# Editing a nanobody against a MarR-type protein

The target was an HTH marR-type domain-containing protein from Bacteroidota.

Target sequence: MENFCRMKELYRIVQQLELAVQQAHGLSVSECLTLCNIKNGTHSASELAENLSQSKSRISKILSGLEKKGLIQRKFDEKDKRKTIFAFTLLGKAKAAEVEQSTVDFPDVQINCKS

Starting nanobody, numbered sequentially rather than by an antibody scheme: QVQLQESGGGLVQAGGSLRLSCAASGSDVSTDAFGWYRQAPGKEREFVAGILRTGNLYYADSVKGRFTISRDNAKNTVYLQMNSLKPEDTAVYYCAVEPFPPPGGPRRVDDDDEYWGQGTQVTVSS

Here is the predicted structure of the unmutated complex.
């Protein structure tokens, strides 16, 4: 059960990170990672799904939420007008910079499986 | 045409307060996202405070607890109440908006969608 103990400890660390990120930025970890990936304002939903190892439906939900918050907006690619990409709004640029510069306290990542 | 006019800047002693106003035309304060930015001499423009389209507010860490962004929909005006001012708050303050939907329809990836006011000077003396 050593691998299951390691999995439980990693899950606990991730939950602590979610709480810290929410307190610091008012966003989920997934939302912050998505903003970091859009940083240059050119990523598509399919590229984001691949980069974040998420389903297309999960990425679509994250993007819709960020759009509702006014942090990103849809634009079209000049070279391929069928291709929708997501770009920062003015406030999204500011939020992404804040997230990138943030130092969030990570729990100790040494995994001790004695319990 | 979207136009923004800032007012309310001036000279104030440290610890004092000012309220900046951003009067908007061609934009709807009740539904558009607005932000306040500032630029000190020799520094890059930095974010201060914003109102999201959802109405949620957010602030740069350097001003949290001291500055408050708000809006008056009837006057189509956004405010920045600045309390406990410090000399490092000295800068030109700009109001900015990104209208939704963009005027003139959908935009290309390399187009800017934001509009800026001309700025108002805030000077905090020690």
């Amino acid at each position: 059960m050593e691998n299951f103990c390691r999995m439980k400890e990693l899950y606990r660390i991730v939950q602590q990170l979610e709480l810290a990120v929410q307190q610091a930025h008012g966003l989920s970890v997934s939302e912050c990672l998505t903003l970091c990936n859009i940083k240059n304002g050119t990523h598509s939903a399919s590229e984001l799904a691949e980069n974040l190892s998420q389903s297309k439906s999960r990425i679509s939900k994250i993007l819709s939420g960020l759009e509702k918050k006014g942090l990103i907006q849809r634009k079209f690619d000049e070279k391929d007008k069928r291709k929708t990409i997501f770009a920062f709004t003015l406030l999204g640029k500011a939020k992404a910079a804040e997230v990138e510069q943030s130092t969030v306290d990570f729990p100790d990542v040494q995994i001790n499986c004695k319990s | 045409q979207v136009q923004l006019q800032e007012s309310g800047g001036g000279l104030v002693q440290a610890g004092g307060s000012l309220r900046l106003s951003c009067a908007a035309s061609g934009s709807d304060v009740s539904t558009d996202a607005f932000g306040w930015y500032r630029q000190a001499p020799g520094k890059e423009r930095e974010f201060v405070a914003g109102i999201l389209r959802t109405g949620n507010l957010y602030y740069a860490d350097s001003v949290k607890g001291r500055f408050t962004i708000s809006r008056d929909n009837a006057k189509n005006t956004v405010y920045l109440q600045m309390n406990s001012l410090k000399p490092e708050d000295t800068a030109v303050y700009y109001c900015a908006v990104e209208p939704f939907p963009p005027p003139g329809g959908p935009r290309r990836v390399d187009d800017d969608d934001e509009y800026w006011g001309q700025g108002t000077q805030v000077t905090v003396s020690s």

All structures, and all judgments of how an edit affected binding, were computed rather than measured.

## Round 1: L52W

L52W, in the binder's CDR2, was predicted to be highly damaging. The leucine had rested against target K69 and L91, whereas the tryptophan variant could not be placed reliably on the target. The large indole ring probably did not fit the space that leucine occupied, and the starting design remained the parent sequence.

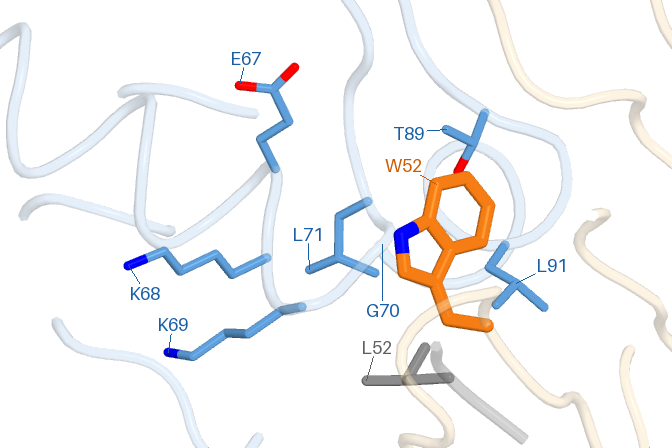
L52W, with the old side chain in gray, the new one in orange and target residues, including K69, L71 and L91, in blue. In every panel, a dashed line is a polar contact in that particular model; the text follows the consensus of the predictions, so the two can differ.

## Round 2: A33V/E98D

With A33V/E98D, the nanobody was expected to be a weaker binder, and the pair was dropped. A33 in CDR1 had only grazed target L91, while E98 in CDR3 had lain against target T89 and hydrogen-bonded to Q73 and the L90 backbone. No dependable complex emerged for the variant. Aspartate may have been too short to reach those partners, but the valine could also have been responsible.

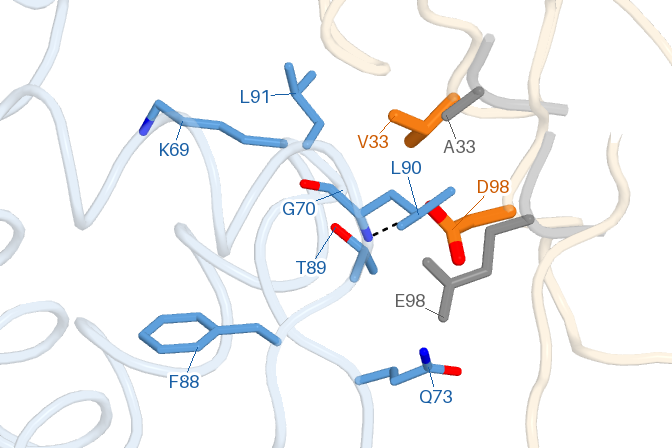
E98D and A33V near target G70, Q73, T89, L90 and L91.

## Round 3: Y59H

The CDR2 edit Y59H was predicted to be harmful and was not kept. The tyrosine had made only marginal contact with target E98, and the variant's position on the target was uncertain. So slight a contact did not explain the loss.

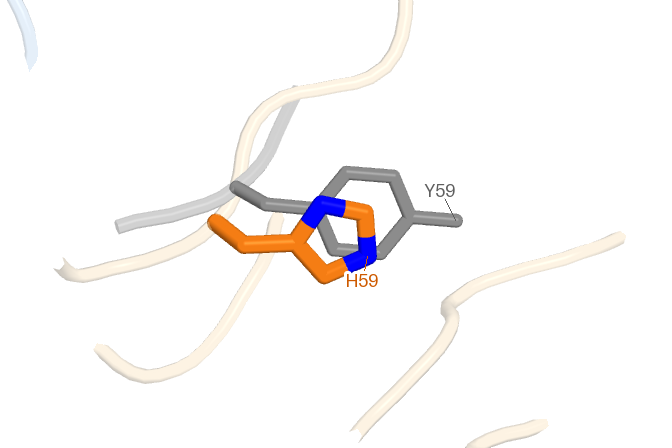
Y59H, with no target residue close enough to be drawn.

## Round 4: L52F

The L52F variant was predicted to bind far more weakly than the parent sequence and was discarded. Leucine's packing against target K69 and L91 gave way to a poorly defined complex. Phenylalanine preserved hydrophobicity yet fared like tryptophan, suggesting that this CDR2 site was sensitive to shape and unsuited to a rigid aromatic ring.

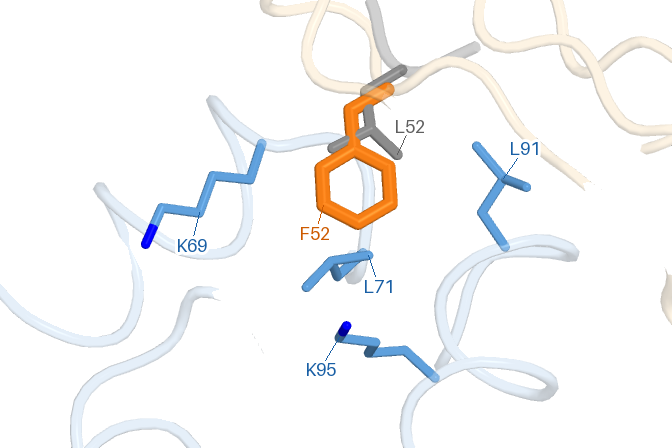
L52F among target K69, L71, L91 and K95.

## Round 5: R108Q

The modelled interface deteriorated sharply with R108Q, so the parent sequence stood. This CDR3 arginine had lain along target F76 and E78, forming a salt bridge with the latter, and no convincing arrangement was found with glutamine. The shorter, neutral side chain could have cost packing, charge pairing or loop shape, and this round could not distinguish among them.

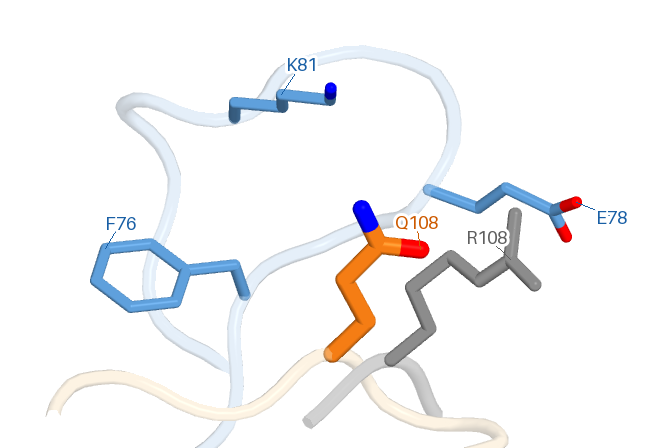
R108Q beside target F76, E78 and K81.

## Round 6: E114F

E114F, late in CDR3, was predicted to be damaging and was set aside. The glutamate had leaned on target L90. Although a phenylalanine might seem a natural partner for leucine, the variant had no trustworthy placement, perhaps because the ring was too bulky there.

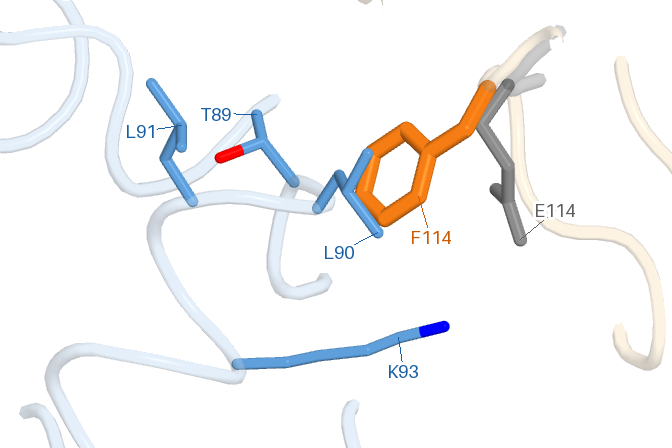
The E114F variant laid onto the parent's pose, near target T89, L90, L91 and K93.

## Round 7: T54D/Y58W

Together, the CDR2 edits T54D/Y58W were predicted to be advantageous, and the variant became the parent sequence. T54 had scarcely reached target K68 and K69, whereas the negatively charged D54 formed a salt bridge with K69. Y58 had contacted target L91 and K95 and hydrogen-bonded to the L91 backbone. W58 spread across target L91, A94, K95 and E98, hydrogen-bonding to that glutamate instead.

Elsewhere, binder Y37 lost its hydrogen bond to the target L90 backbone, and binder D61 no longer sat near the like charge of target E98. Charge pairing, broader packing or reduced repulsion may have helped, but neither edit could be credited alone.

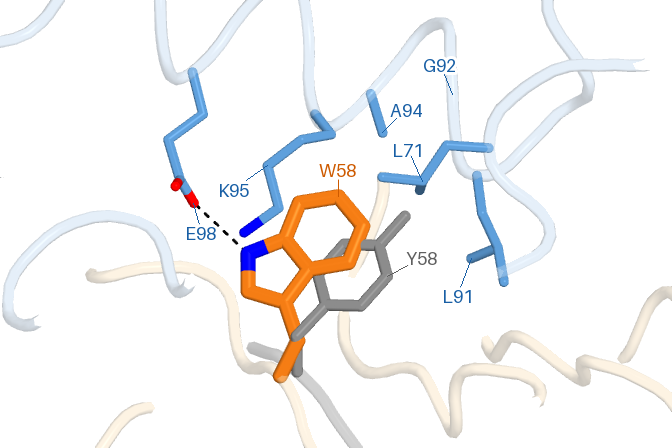
Y58W with target residues including L91, A94, K95 and E98.

## Round 8: G35W

G35W in CDR1 was expected to give a much weaker binder and was rejected. The glycine had just brushed target L91, and with tryptophan the complex could not be modelled with confidence. That light contact probably did not signal spare room for a large ring.

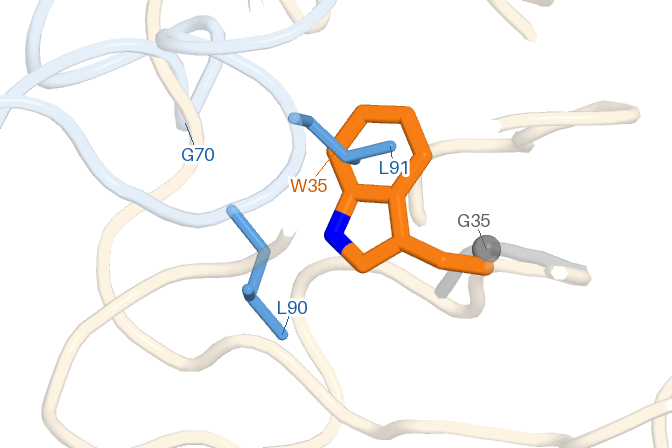
The G35W variant overlaid on the parent's pose, with target G70, L90 and L91.

## Round 9: R53S/E98N

Under R53S/E98N the modelled interface deteriorated, and neither edit was retained. In CDR2, R53 had hydrogen-bonded to the target E67 backbone and stretched across K68, K69 and G70. Serine kept contact with K69 and bonded to the K68 and K69 backbones, but no longer reached E67. In CDR3, N98 contacted target T89 and L90 and preserved the L90 backbone bond, but lost the bond to Q73.

Binder A33 also met target G70, and binder R108 came near the like charge of target K81. Shorter reach at either edited position was a plausible cause.

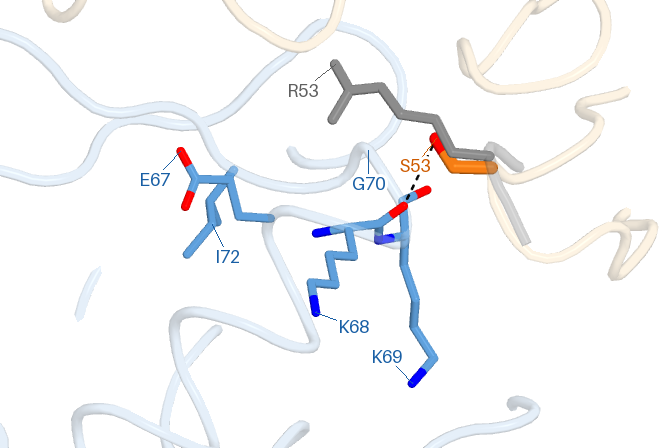
R53S alongside target E67, K68, K69 and G70.

## Round 10: R53D

R53D was predicted to be very harmful, leaving the parent sequence unchanged. Arginine had covered the target stretch from E67 to G70, while the aspartate variant found no reliable binding position. Like serine, aspartate probably lacked the reach, and its negative charge may have suited the nearby backbone carbonyls poorly.

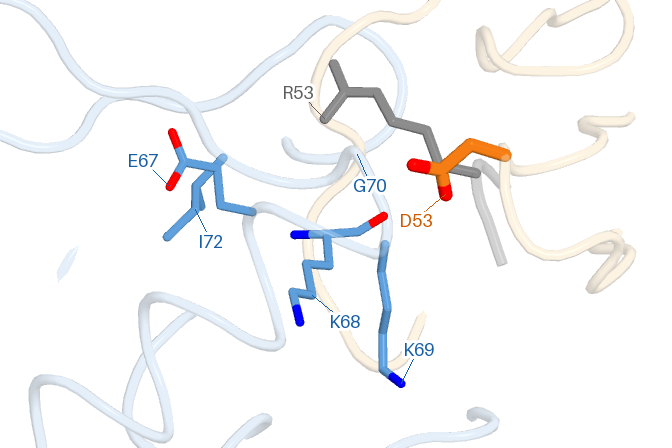
The R53D variant laid onto the parent's pose, beside target E67, K68, K69 and G70.

## Round 11: D113T

The modelled interface improved with D113T in CDR3, and the edit was carried forward. Aspartate had touched target Q73 and formed a salt bridge with K75. Threonine gave up that bridge but both packed against Q73 and hydrogen-bonded to it. Binder E98 also gained packing with target L90, and binder R108 with target F76. A well-placed hydroxyl and closer fit apparently outweighed the charge pair.

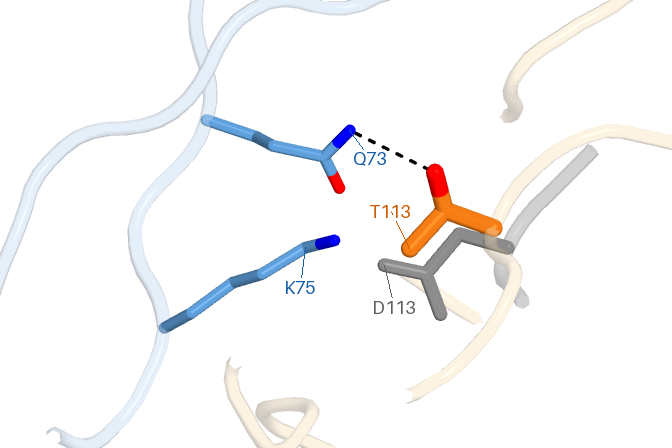
D113T next to target Q73 and K75.

## Round 12: W58M

With W58M in CDR2, the nanobody was predicted to bind more tightly, making this the new parent sequence. Methionine stayed against target A94 and K95 but gave up tryptophan's contacts with target L91 and E98, including the hydrogen bond. Meanwhile, binder Y37 settled against target L90 and binder L52 against target L91. The slimmer, flexible side chain may have let its neighbors seat better on these leucines.

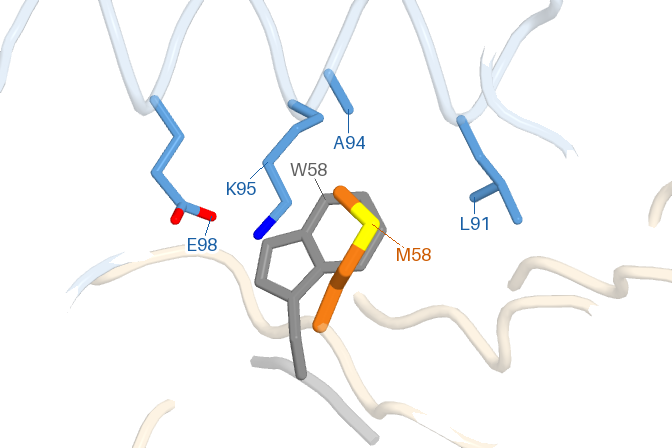
W58M facing target L91, A94, K95 and E98.

## Round 13: L52G

A far weaker binder was expected from L52G, which was not adopted. The CDR2 leucine had by now nestled against target L71 and L91, and without its side chain the binding position became uncertain. Glycine probably left a gap and loosened the loop, where the aromatic residues had seemed to overfill the site.

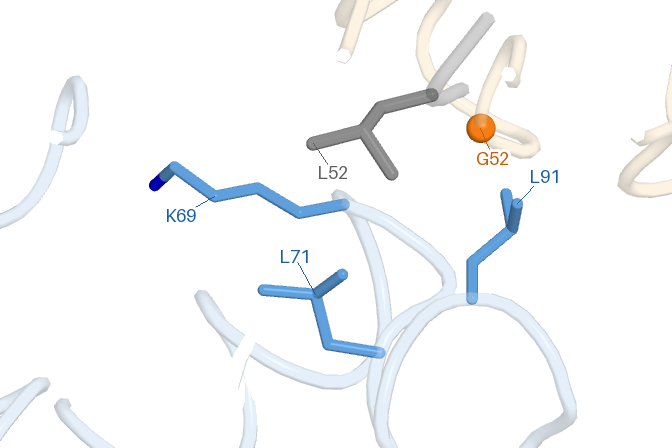
L52G near target K69, L71 and L91.

## Round 14: G50L/P99A

G50L/P99A was predicted to be severely damaging and was discarded. G50 in CDR2 had hardly touched target L91, while leucine pressed against L90 and L91. Position 99 in CDR3 made no steady target contact before or after.

The binder shifted, gaining contacts from its Y37, V109 and E114 to target L90, F76 and K93, respectively. However, it lost those from its F47, L52 and R53 to target L91, L71 and E67. The leucine may have acted as a wedge, although removing the proline could also have altered CDR3.

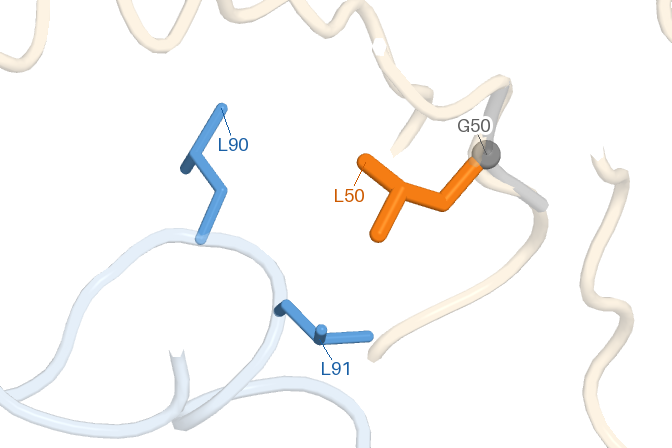
G50L at target L90 and L91, with the old binder laid onto the new pose.

## Round 15: F100N/D111W

The CDR3 pair F100N/D111W was predicted to be harmful, and the parent sequence was kept. F100 had rested on target E67, but asparagine made no lasting contact. D111 had formed a backbone hydrogen bond to target K75, which tryptophan merely skimmed. Binder R108 also lost its packing with target F76, and binder V109 its backbone bonds to target K75 and F76. Either edit may have disturbed the loop's alignment with this target strand.

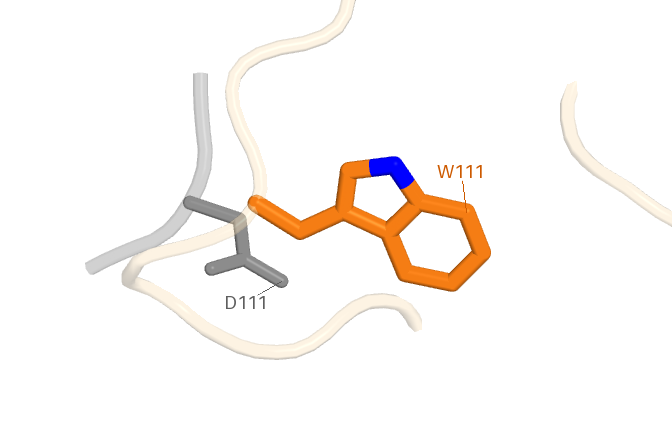
D111W, with no target residue near enough to appear.

## Round 16: G50A/D54I

The modelled interface deteriorated greatly with G50A/D54I in CDR2, so both edits were dropped. Alanine made fuller contact with target L91 than glycine had, and isoleucine lay against target K69 as aspartate had. Binder Y37 gained a hydrogen bond to the target L90 backbone, while binder V109 lost its backbone bond to target K75.

These modest changes did not explain so large a loss. Crowding at position 50 or removal of a negative charge beside the target lysines might have contributed.

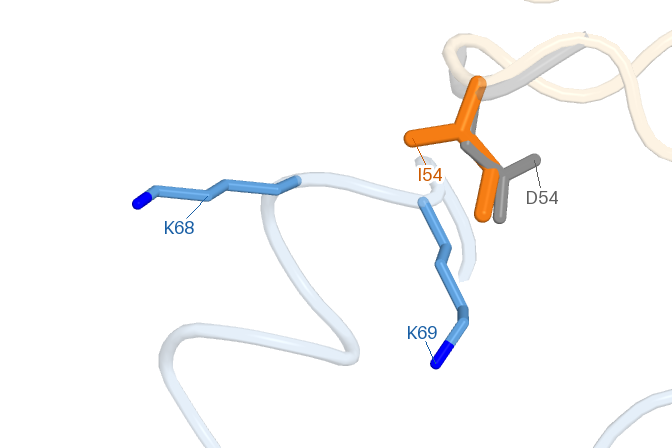
D54I beside target K68 and K69.

## Round 17: R108P

R108P in CDR3 was predicted to be tolerated, faring about as well as the parent sequence without replacing it. Proline lost arginine's salt bridge but sat against target F76 and E78, while binder P106 lost contact with F76. The bridge therefore seemed dispensable, at least in this parent. Proline may have supplied packing or a loop shape that glutamine had not.

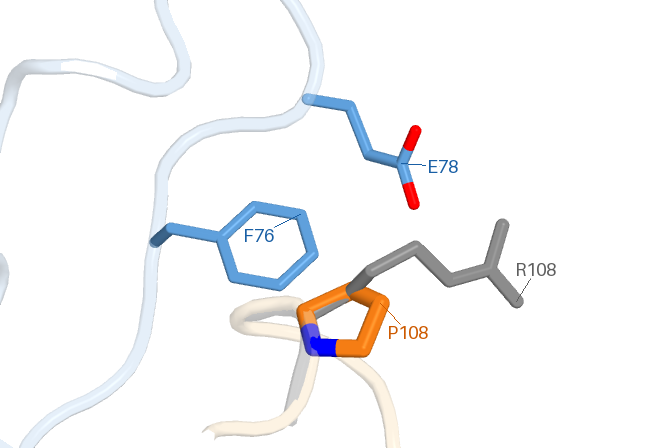
R108P with target F76 and E78.

## The best design and what the target wanted

The best design, reached in round 12, carried T54D/Y58M/D113T. It was expected to be a much stronger binder than the starting nanobody, and its interface was modelled with confidence.

Final sequence: QVQLQESGGGLVQAGGSLRLSCAASGSDVSTDAFGWYRQAPGKEREFVAGILRDGNLMYADSVKGRFTISRDNAKNTVYLQMNSLKPEDTAVYYCAVEPFPPPGGPRRVDDDTEYWGQGTQVTVSS

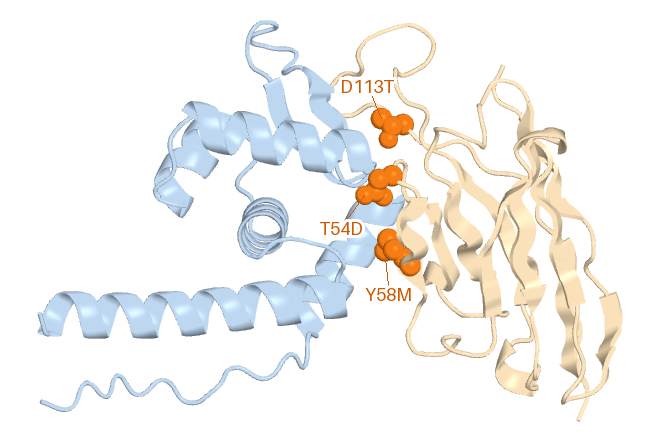
The whole final complex, with the target in pale blue, the binder in pale orange and the side chains changed by T54D/Y58M/D113T as orange spheres.

The predictions favored a close, uncrowded fit around the target helix bearing L90, L91, A94 and K95. The binder's framework aromatics Y37, F47 and W116 covered this patch together with its L52, M58, E98 and E114. Position 52 called for a medium-sized aliphatic side chain, with leucine far ahead of aromatics or glycine. At 58, flexible methionine was preferred to tryptophan.

Along target E67 to G70, the predictions favored a long arginine at binder position 53, with D54 and F100 nearby, although those two were never edited alone. Along target Q73 to F76, they favored a small, neutral hydrogen-bonding threonine at binder position 113 and a CDR3 that kept the backbone bonds of R107, V109 and D111. Position 108 accepted arginine or proline.

The predictions argued against aspartate at binder position 53, glutamine at 108, histidine at 59 and bulky rings at 35 or 114. Enlarging binder G50 or shortening binder E98 also looked risky, though that evidence came only from paired edits. Overall, predicted binding seemed to depend more on how the whole nanobody sat on the target than on the contacts gained by any one side chain.